Side-chain replacements in a minibinder against YjaB

The target was the bacterial putative N-acetyltransferase YjaB.

Target sequence: MIRKFETRDTESIVDVWLSASKLAHPFLSDSFLKKETDNVRNLYLPNAETWVADVDGSVVGFIALLGNEVGGLFVDPHFHGRKLGKALVDQAVSLHGLIELEVFKHNKIGRKFYARYGFEKISEGYNDMSEQFVLRLRYSA

Starting binder sequence: SFFLKMAMYFFRKAINNNEALEKLAKKLIEQMKALEMDPELIKKMEELYEEYKGDPEKLKELIRELIKEIYKFFRKKAAEQ

A model of the two together, with the target as the first chain:
């Protein structure tokens, strides 16, 4: 079910990313999202360690890792409620022992997910580039 | 967003490498163009890049400003919802 990204998965990952991004950021135009899919294909995937959730031959989620940091975690909205996010994070924890990530303080959904998983807040601060308060979360196996 | 997390990751990797800083600054300007951000702002950032290339401290300052402007763009678009 959880397996390493392979080049043949690229278009499925793009589709998952699009579905999740439209849900999370409805203000983004279709034109921007289309241009951004090229970046996912050609910039982000080649520079990240990516693991996929494969359900009956279909890639429906992925986690992109940047060293021991979570760069992105995406699950197709139709497959929410199947603990696929947990399974993807389990793989990252299994590989790295310690993983960290940042989440905006006001991102209630993301914070709830990571708290339920067992991540601890290790710091909180104002990020001047995003002009938002950000939590840094850590999980050690 | 995923894009901005990738940009910050590349910035941390580049912090002690002038060639990597130059590549990152150019990529961020390309992203501003892909987002169709204000052409006058893009032109200003290109001019600063030409002035600052070869100077790691100035390139770091430019990269922080580029990331900040892209975050502002995303926040502005979110507010227009």
């Amino acid at each position: 079910m959880i397996r390493k990204f392979e080049t043949r998965d690229t278009e499925s990952i793009v589709d998952v990313w699009l579905s999740a991004s439209k849900l999370a950021h409805p203000f983004l135009s279709d034109s921007f999202l289309k241009k951004e899919t090229d970046n996912v294909r050609n910039l982000y995937l080649p520079n990240a360690e990516t693991w996929v959730a494969d359900v009956d031959g279909s890639v429906v989620g992925f986690i992109a890792l940047l060293g021991n940091e979570v760069g992105g975690l995406f699950v197709d909205p139709h497959f929410h409620g199947r603990k696929l996010g947990k399974a993807l994070v389990d793989q990252a924890v299994s590989l790295h022992g310690l993983i960290e990530l940042e989440v905006f303080k006001h991102n209630k959904i993301g914070r709830k997910f990571y708290a339920r998983y067992g991540f601890e807040k290790i710091s909180e601060g104002y990020n001047d580039m995003s002009e938002q308060f950000v939590l840094r979360l850590r999980y050690s196996a | 967003s995923f894009f901005l997390k990738m940009a910050m990751y590349f910035f941390r990797k580049a912090i002690n490498n002038n060639e990597a800083l130059e590549k990152l600054a150019k990529k961020l300007i390309e992203q501003m163009k892909a987002l169709e951000m204000d052409p006058e702002l893009i032109k200003k950032m290109e001019e600063l890049y030409e002035e600052y290339k070869g100077d790691p401290e100035k390139l770091k300052e430019l990269i922080r400003e580029l990331i900040k402007e892209i975050y502002k763009f995303f926040r502005k678009k979110a507010a227009e919802q």

All structures and effects on binding described here were predicted by computation, and none was measured experimentally.

The first candidate, with tyrosine in place of binder Lys68, scored below the starting design. In helix 4, the lysine had lain against target Met129 and formed a salt bridge with target Glu131. The variant could not be placed on the target with confidence, so its contacts were unknown, but a bulky, rigid ring may have been hard to accommodate there.

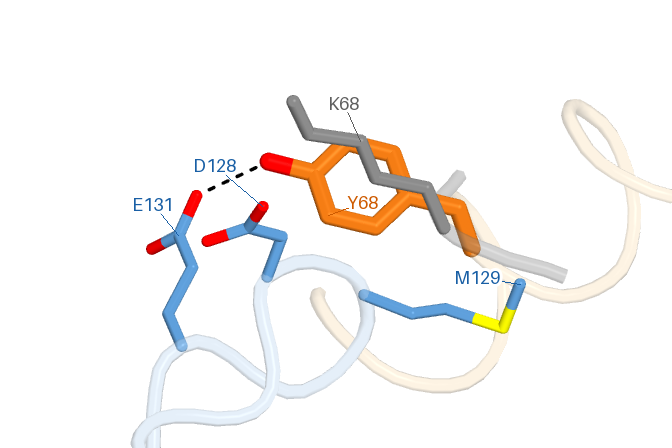
Tyrosine (orange) in place of binder Lys68 (gray), with target Asp128, Met129 and Glu131 (blue). Dashes in these pictures mark polar contacts in a single prediction; the text goes by what most predictions agree on, which may be fewer bonds.

Aspartate in place of binder Phe74 was predicted to be very harmful. This helix 4 ring had rested on Phe27 and Leu28 in a target loop. No reliable arrangement emerged for the variant, though a short, charged side chain would plausibly be a poor partner for two hydrophobic residues.

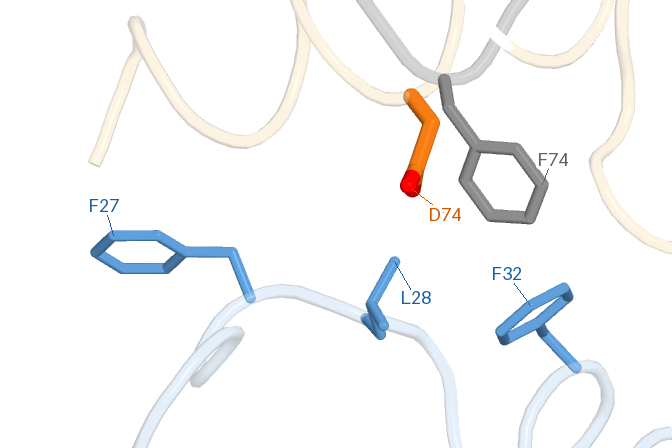
Aspartate in place of binder Phe74, with target Phe27, Leu28 and Phe32.

A binder with histidine in place of Arg12 and valine in place of Phe74 scored far below the starting design. Arg12, in helix 1, had formed a salt bridge with target Glu69, and the new contacts were uncertain. Mostly neutral histidine may have given up that attraction, and valine may have been too small to cover target Phe27 and Leu28, but the two effects could not be separated.

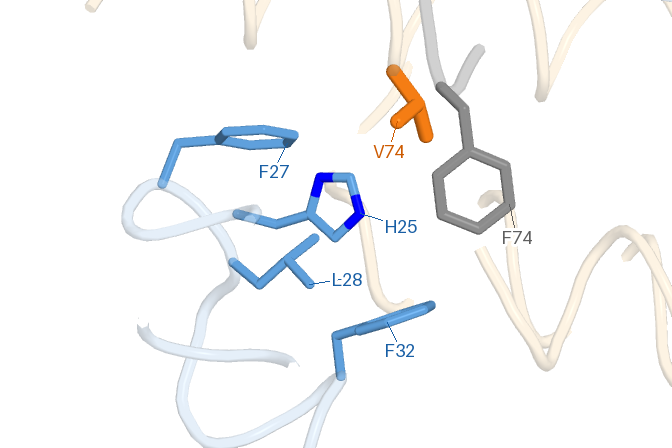
Valine in place of binder Phe74, with target His25, Phe27, Leu28 and Phe32.

With asparagine in place of Phe3 and tryptophan in place of Lys77, the design was expected to be a weaker binder. Phe3 in helix 1 had touched target Glu36, and Lys77 in helix 4 had touched target Phe27. The modelled complex was too uncertain to implicate either replacement, and the starting sequence remained the working design.

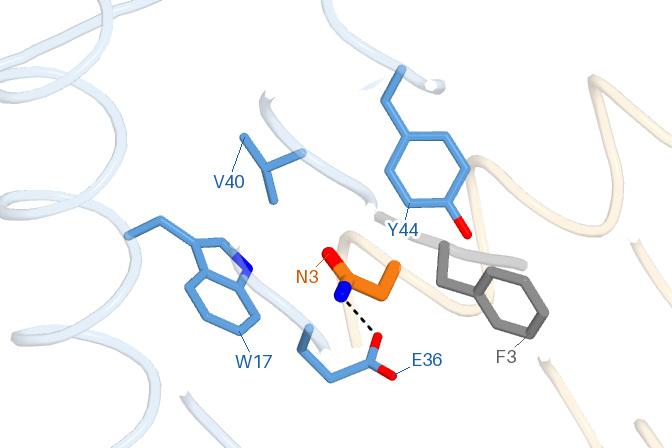
Asparagine in place of binder Phe3, with target Trp17, Glu36, Val40 and Tyr44.

A candidate carrying arginine in place of Lys72 and tryptophan in place of Phe73 was predicted to bind much more tightly, and it became the working design. Neither original helix 4 residue had kept a steady contact. Arg72 now formed a salt bridge with target Glu131, while Trp73 lay against target Phe27 and Leu28. The greater reach of both side chains probably helped, although neither was tested alone. Elsewhere, binder Phe11 gained target Met129 and binder Phe74 gained target His25, while the losses included the salt bridge from binder Lys68 to target Glu131.

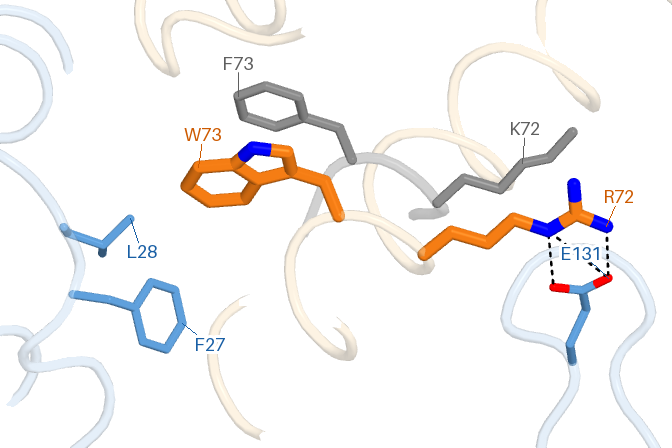
Arginine and tryptophan in place of binder Lys72 and Phe73, with target Phe27, Leu28 and Glu131.

Tyrosine in place of binder Lys68, tried on this new background, scored far below the working design. The lysine had still touched target Met129 and Glu131, and the variant again gave no dependable complex. Because the salt bridge at this position was already gone, the result pointed more toward a poorly fitting ring than toward a lost ion pair.

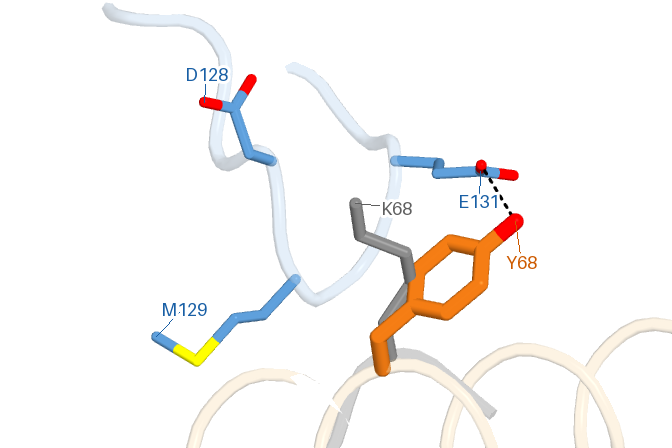
Tyrosine in place of binder Lys68, with target Asp128, Met129 and Glu131.

Tyrosine in place of binder Phe2, together with glutamine in place of binder Leu35, was predicted to weaken binding greatly. Phe2 in helix 1 had occupied a pocket formed by target Trp17, Tyr44, Ala64, Gly71, Gly72 and Phe74, and tyrosine kept these contacts apart from Ala64. In helix 2, Gln35 retained the leucine's contact with target Phe32 and added hydrogen bonds to target Ser29 and the backbone of target Phe27, while binder Trp73 lost target Leu28. Burying a polar group at either hydrophobic site may have cost more than the new bonds returned.

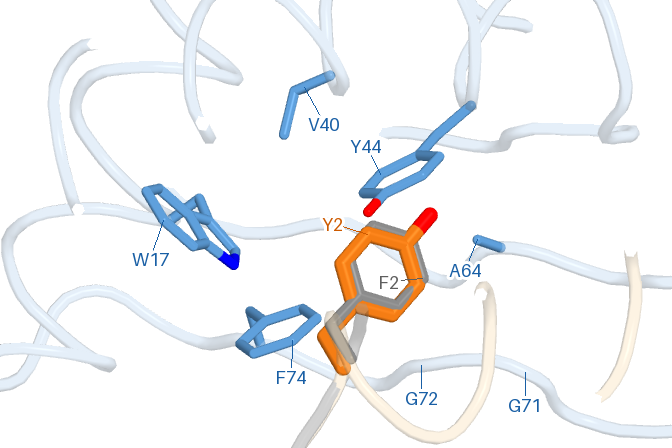
Tyrosine in place of binder Phe2, with target Trp17, Tyr44, Ala64 and Phe74.

The candidate with methionine in place of Tyr9 and isoleucine in place of Arg72 scored below the working design. In helix 1, Met9 kept the tyrosine's contact with target Leu66 and extended to target Glu69, Val70 and Gly71. Ile72, however, lost the salt bridge to target Glu131 and found no lasting partner, and binder Lys68, Tyr71 and Arg75 also lost contacts nearby. The losses along helix 4 may have outweighed the gains along helix 1.

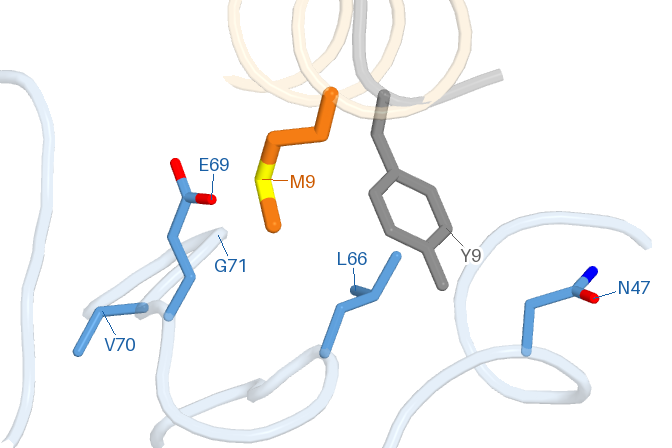
Methionine in place of binder Tyr9, with target Leu66, Glu69, Val70 and Gly71.

Serine in place of binder Ala78 was predicted to be harmless, but it offered no advantage and was not kept. Both residues only grazed target Phe27 from near the end of helix 4, which suggested that a small side chain at this edge could be either polar or nonpolar.

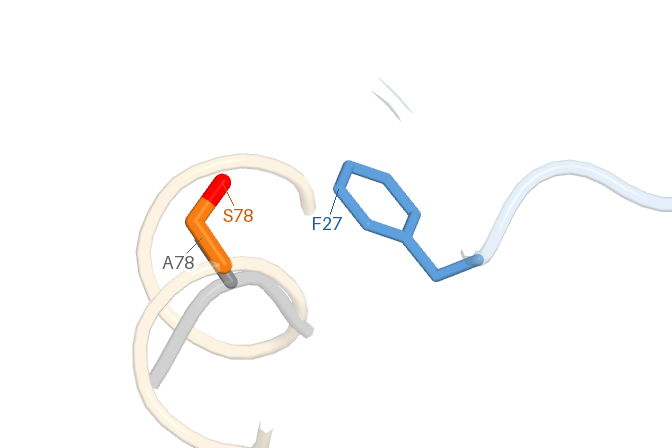
Serine in place of binder Ala78, with target Phe27.

Phenylalanine in place of binder Lys27 was predicted to be helpful and was carried forward. In the working design, this helix 2 lysine had made a hydrogen bond to target Asn39. The ring settled against target Leu43 and Tyr44, although binder Phe10 gave up its own contact with that tyrosine. Hydrophobic cover on this target helix appeared to be worth more than the polar bond.

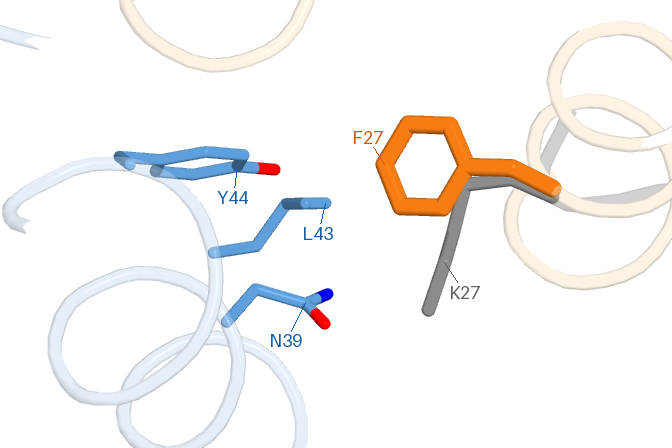
Phenylalanine in place of binder Lys27, with target Asn39, Leu43 and Tyr44.

A candidate combining methionine in place of Phe3 with glutamate in place of Met8 scored above the working design and succeeded it. In helix 1, Phe3 had rested against target Phe32, Glu36 and Tyr44, which Met3 only brushed. Glu8 preserved the methionine's contact with target Met129 but brought its negative charge near target Glu102. Lighter packing and neighboring like charges did not explain the gain, and neither replacement could be credited alone.

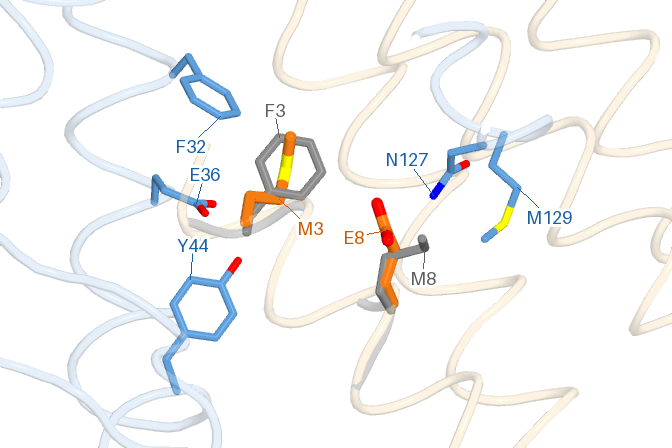
Methionine and glutamate in place of binder Phe3 and Met8, with target Phe32, Glu36, Tyr44, Asn127 and Met129.

With histidine in place of Lys5 and aspartate in place of Lys77, the design was expected to be a much weaker binder. Lys5 in helix 1 had donated a hydrogen bond to the backbone of target Glu102, whereas the shorter histidine touched target Gly71 instead. Asp77 remained against target Phe27. The missing hydrogen bond was one plausible cause, and a carboxylate beside an aromatic ring was another.

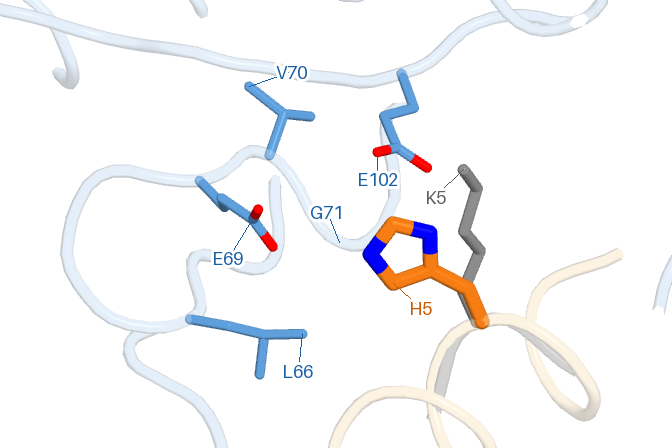
Histidine in place of binder Lys5, with target Leu66, Glu69, Gly71 and Glu102.

Aspartate in place of binder Glu8, paired with proline in place of binder Phe11, scored far below the working design. Both original residues had contacted target Met129, and the variant's position on the target was unresolved. Proline lacks the backbone hydrogen needed within a helix, and aspartate favors helices less than glutamate does, so helix 1 may have been destabilized.

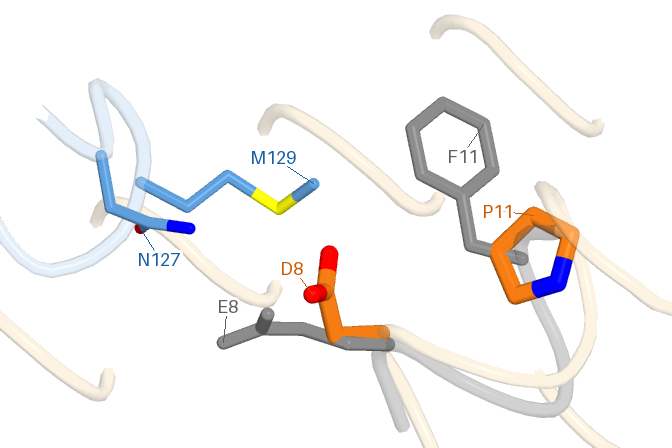
Aspartate and proline in place of binder Glu8 and Phe11, with target Asn127 and Met129.

The candidate with tyrosine in place of Met6 and valine in place of Ile67 was predicted to bind more weakly. From helix 1, Met6 had spanned target Tyr44 and Leu66. The new ring exchanged Leu66 for target Leu43, while binder Phe2 lost target Trp17 and binder Phe10 lost target Leu43. Val67 in helix 4 still touched target Met129. The ring may have disturbed its neighbors, though a cost from the smaller valine could not be excluded.

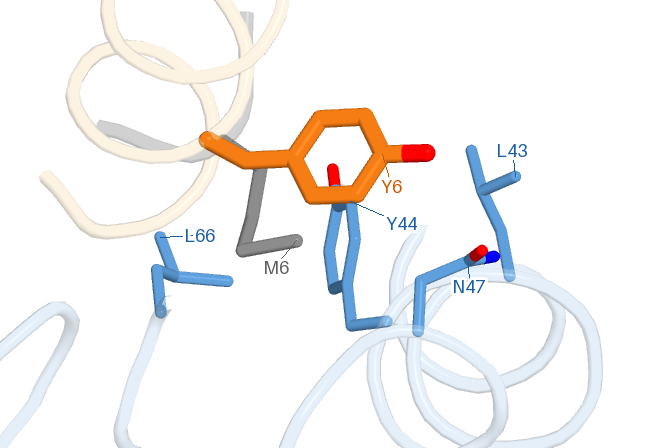
Tyrosine in place of binder Met6, with target Leu43, Tyr44, Asn47 and Leu66.

Tryptophan in place of binder Phe2 scored about level with the working design and was not adopted. The larger ring kept target Trp17, Tyr44, Ala64 and Phe74, and traded target Gly71 and Gly72 for Val40, Leu45 and Phe62. The pocket seemed to have room for another largely nonpolar aromatic group, with gains and losses roughly balancing.

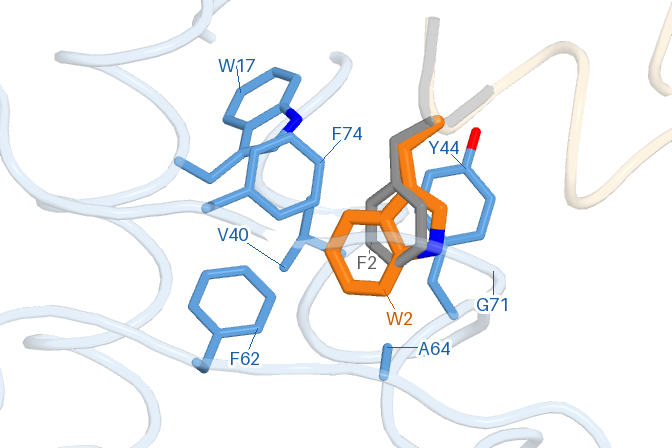
Tryptophan in place of binder Phe2, with target Trp17, Val40, Tyr44, Phe62 and Phe74.

Threonine in place of binder Phe10 was predicted to be harmful. The phenylalanine had reached from helix 1 to target Leu43 and Asn47, whereas threonine made no persistent contact. It was probably too short to cover this patch.

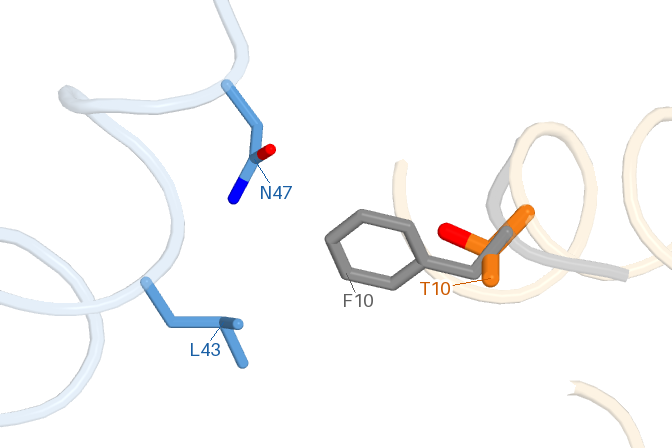
Threonine in place of binder Phe10, with target Leu43 and Asn47.

Valine in place of binder Lys68 left predicted binding essentially unchanged, and the lysine was retained. Valine maintained the contact with target Met129 but no longer reached target Glu131. A positive charge therefore appeared dispensable here, consistent with size or shape having been the difficulty with tyrosine.

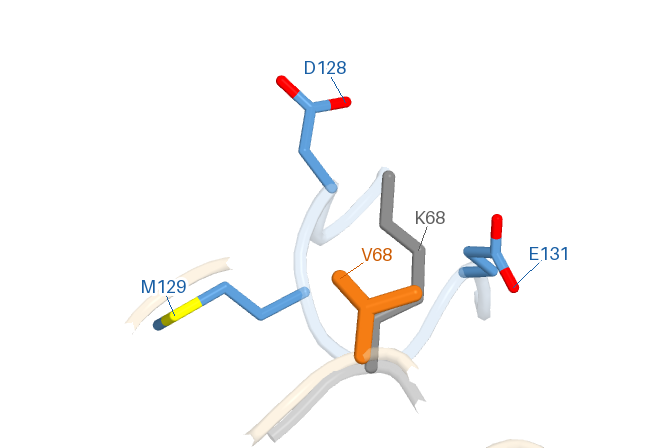
Valine in place of binder Lys68, with target Asp128, Met129 and Glu131.

The best design overall differed from the start by Met3, Glu8, Phe27, Arg72 and Trp73. It scored far above the starting design, and its interface was predicted with confidence.

Final binder sequence: SFMLKMAEYFFRKAINNNEALEKLAKFLIEQMKALEMDPELIKKMEELYEEYKGDPEKLKELIRELIKEIYRWFRKKAAEQ

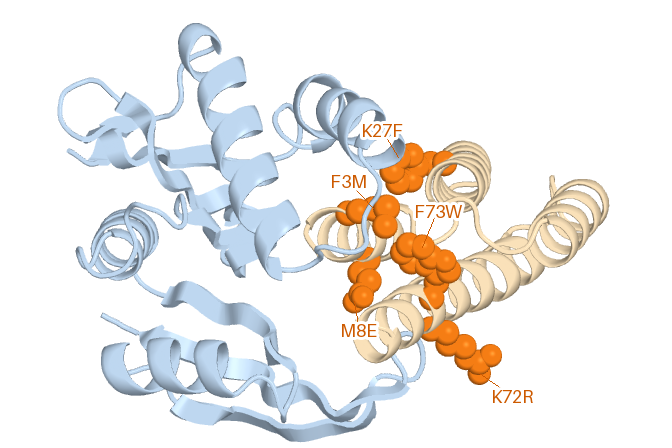
The whole final complex, with the target in pale blue, the binder in pale orange and the side chains that differ from the start as orange spheres.

Taken together, the predictions favored a binder that covered the target's hydrophobic patches with large side chains. On helix 1, this meant phenylalanine or tryptophan at position 2 for the pocket around target Trp17 and Tyr44, flexible methionine at 6 and phenylalanine at 10. On helix 2, it meant phenylalanine at 27 against target Leu43 and Tyr44, and on helix 4, aromatic rings at 73 and 74 against target Phe27 and Leu28. The favored polar contacts came from long, basic binder residues: Lys5 to the backbone of target Glu102, Arg12 to target Glu69, and Arg72 and Arg75 to target Glu131. Support for binder positions 5, 6, 12, 72 and 73 came only from paired replacements, as did that for Met3 and Glu8, and Arg75 was never varied.

The predictions tolerated valine at binder position 68 and serine at 78. They disfavored tyrosine at 68 and short, polar side chains at 10 or 74, and, less certainly, proline within helix 1 and added polar groups at 2 and 35.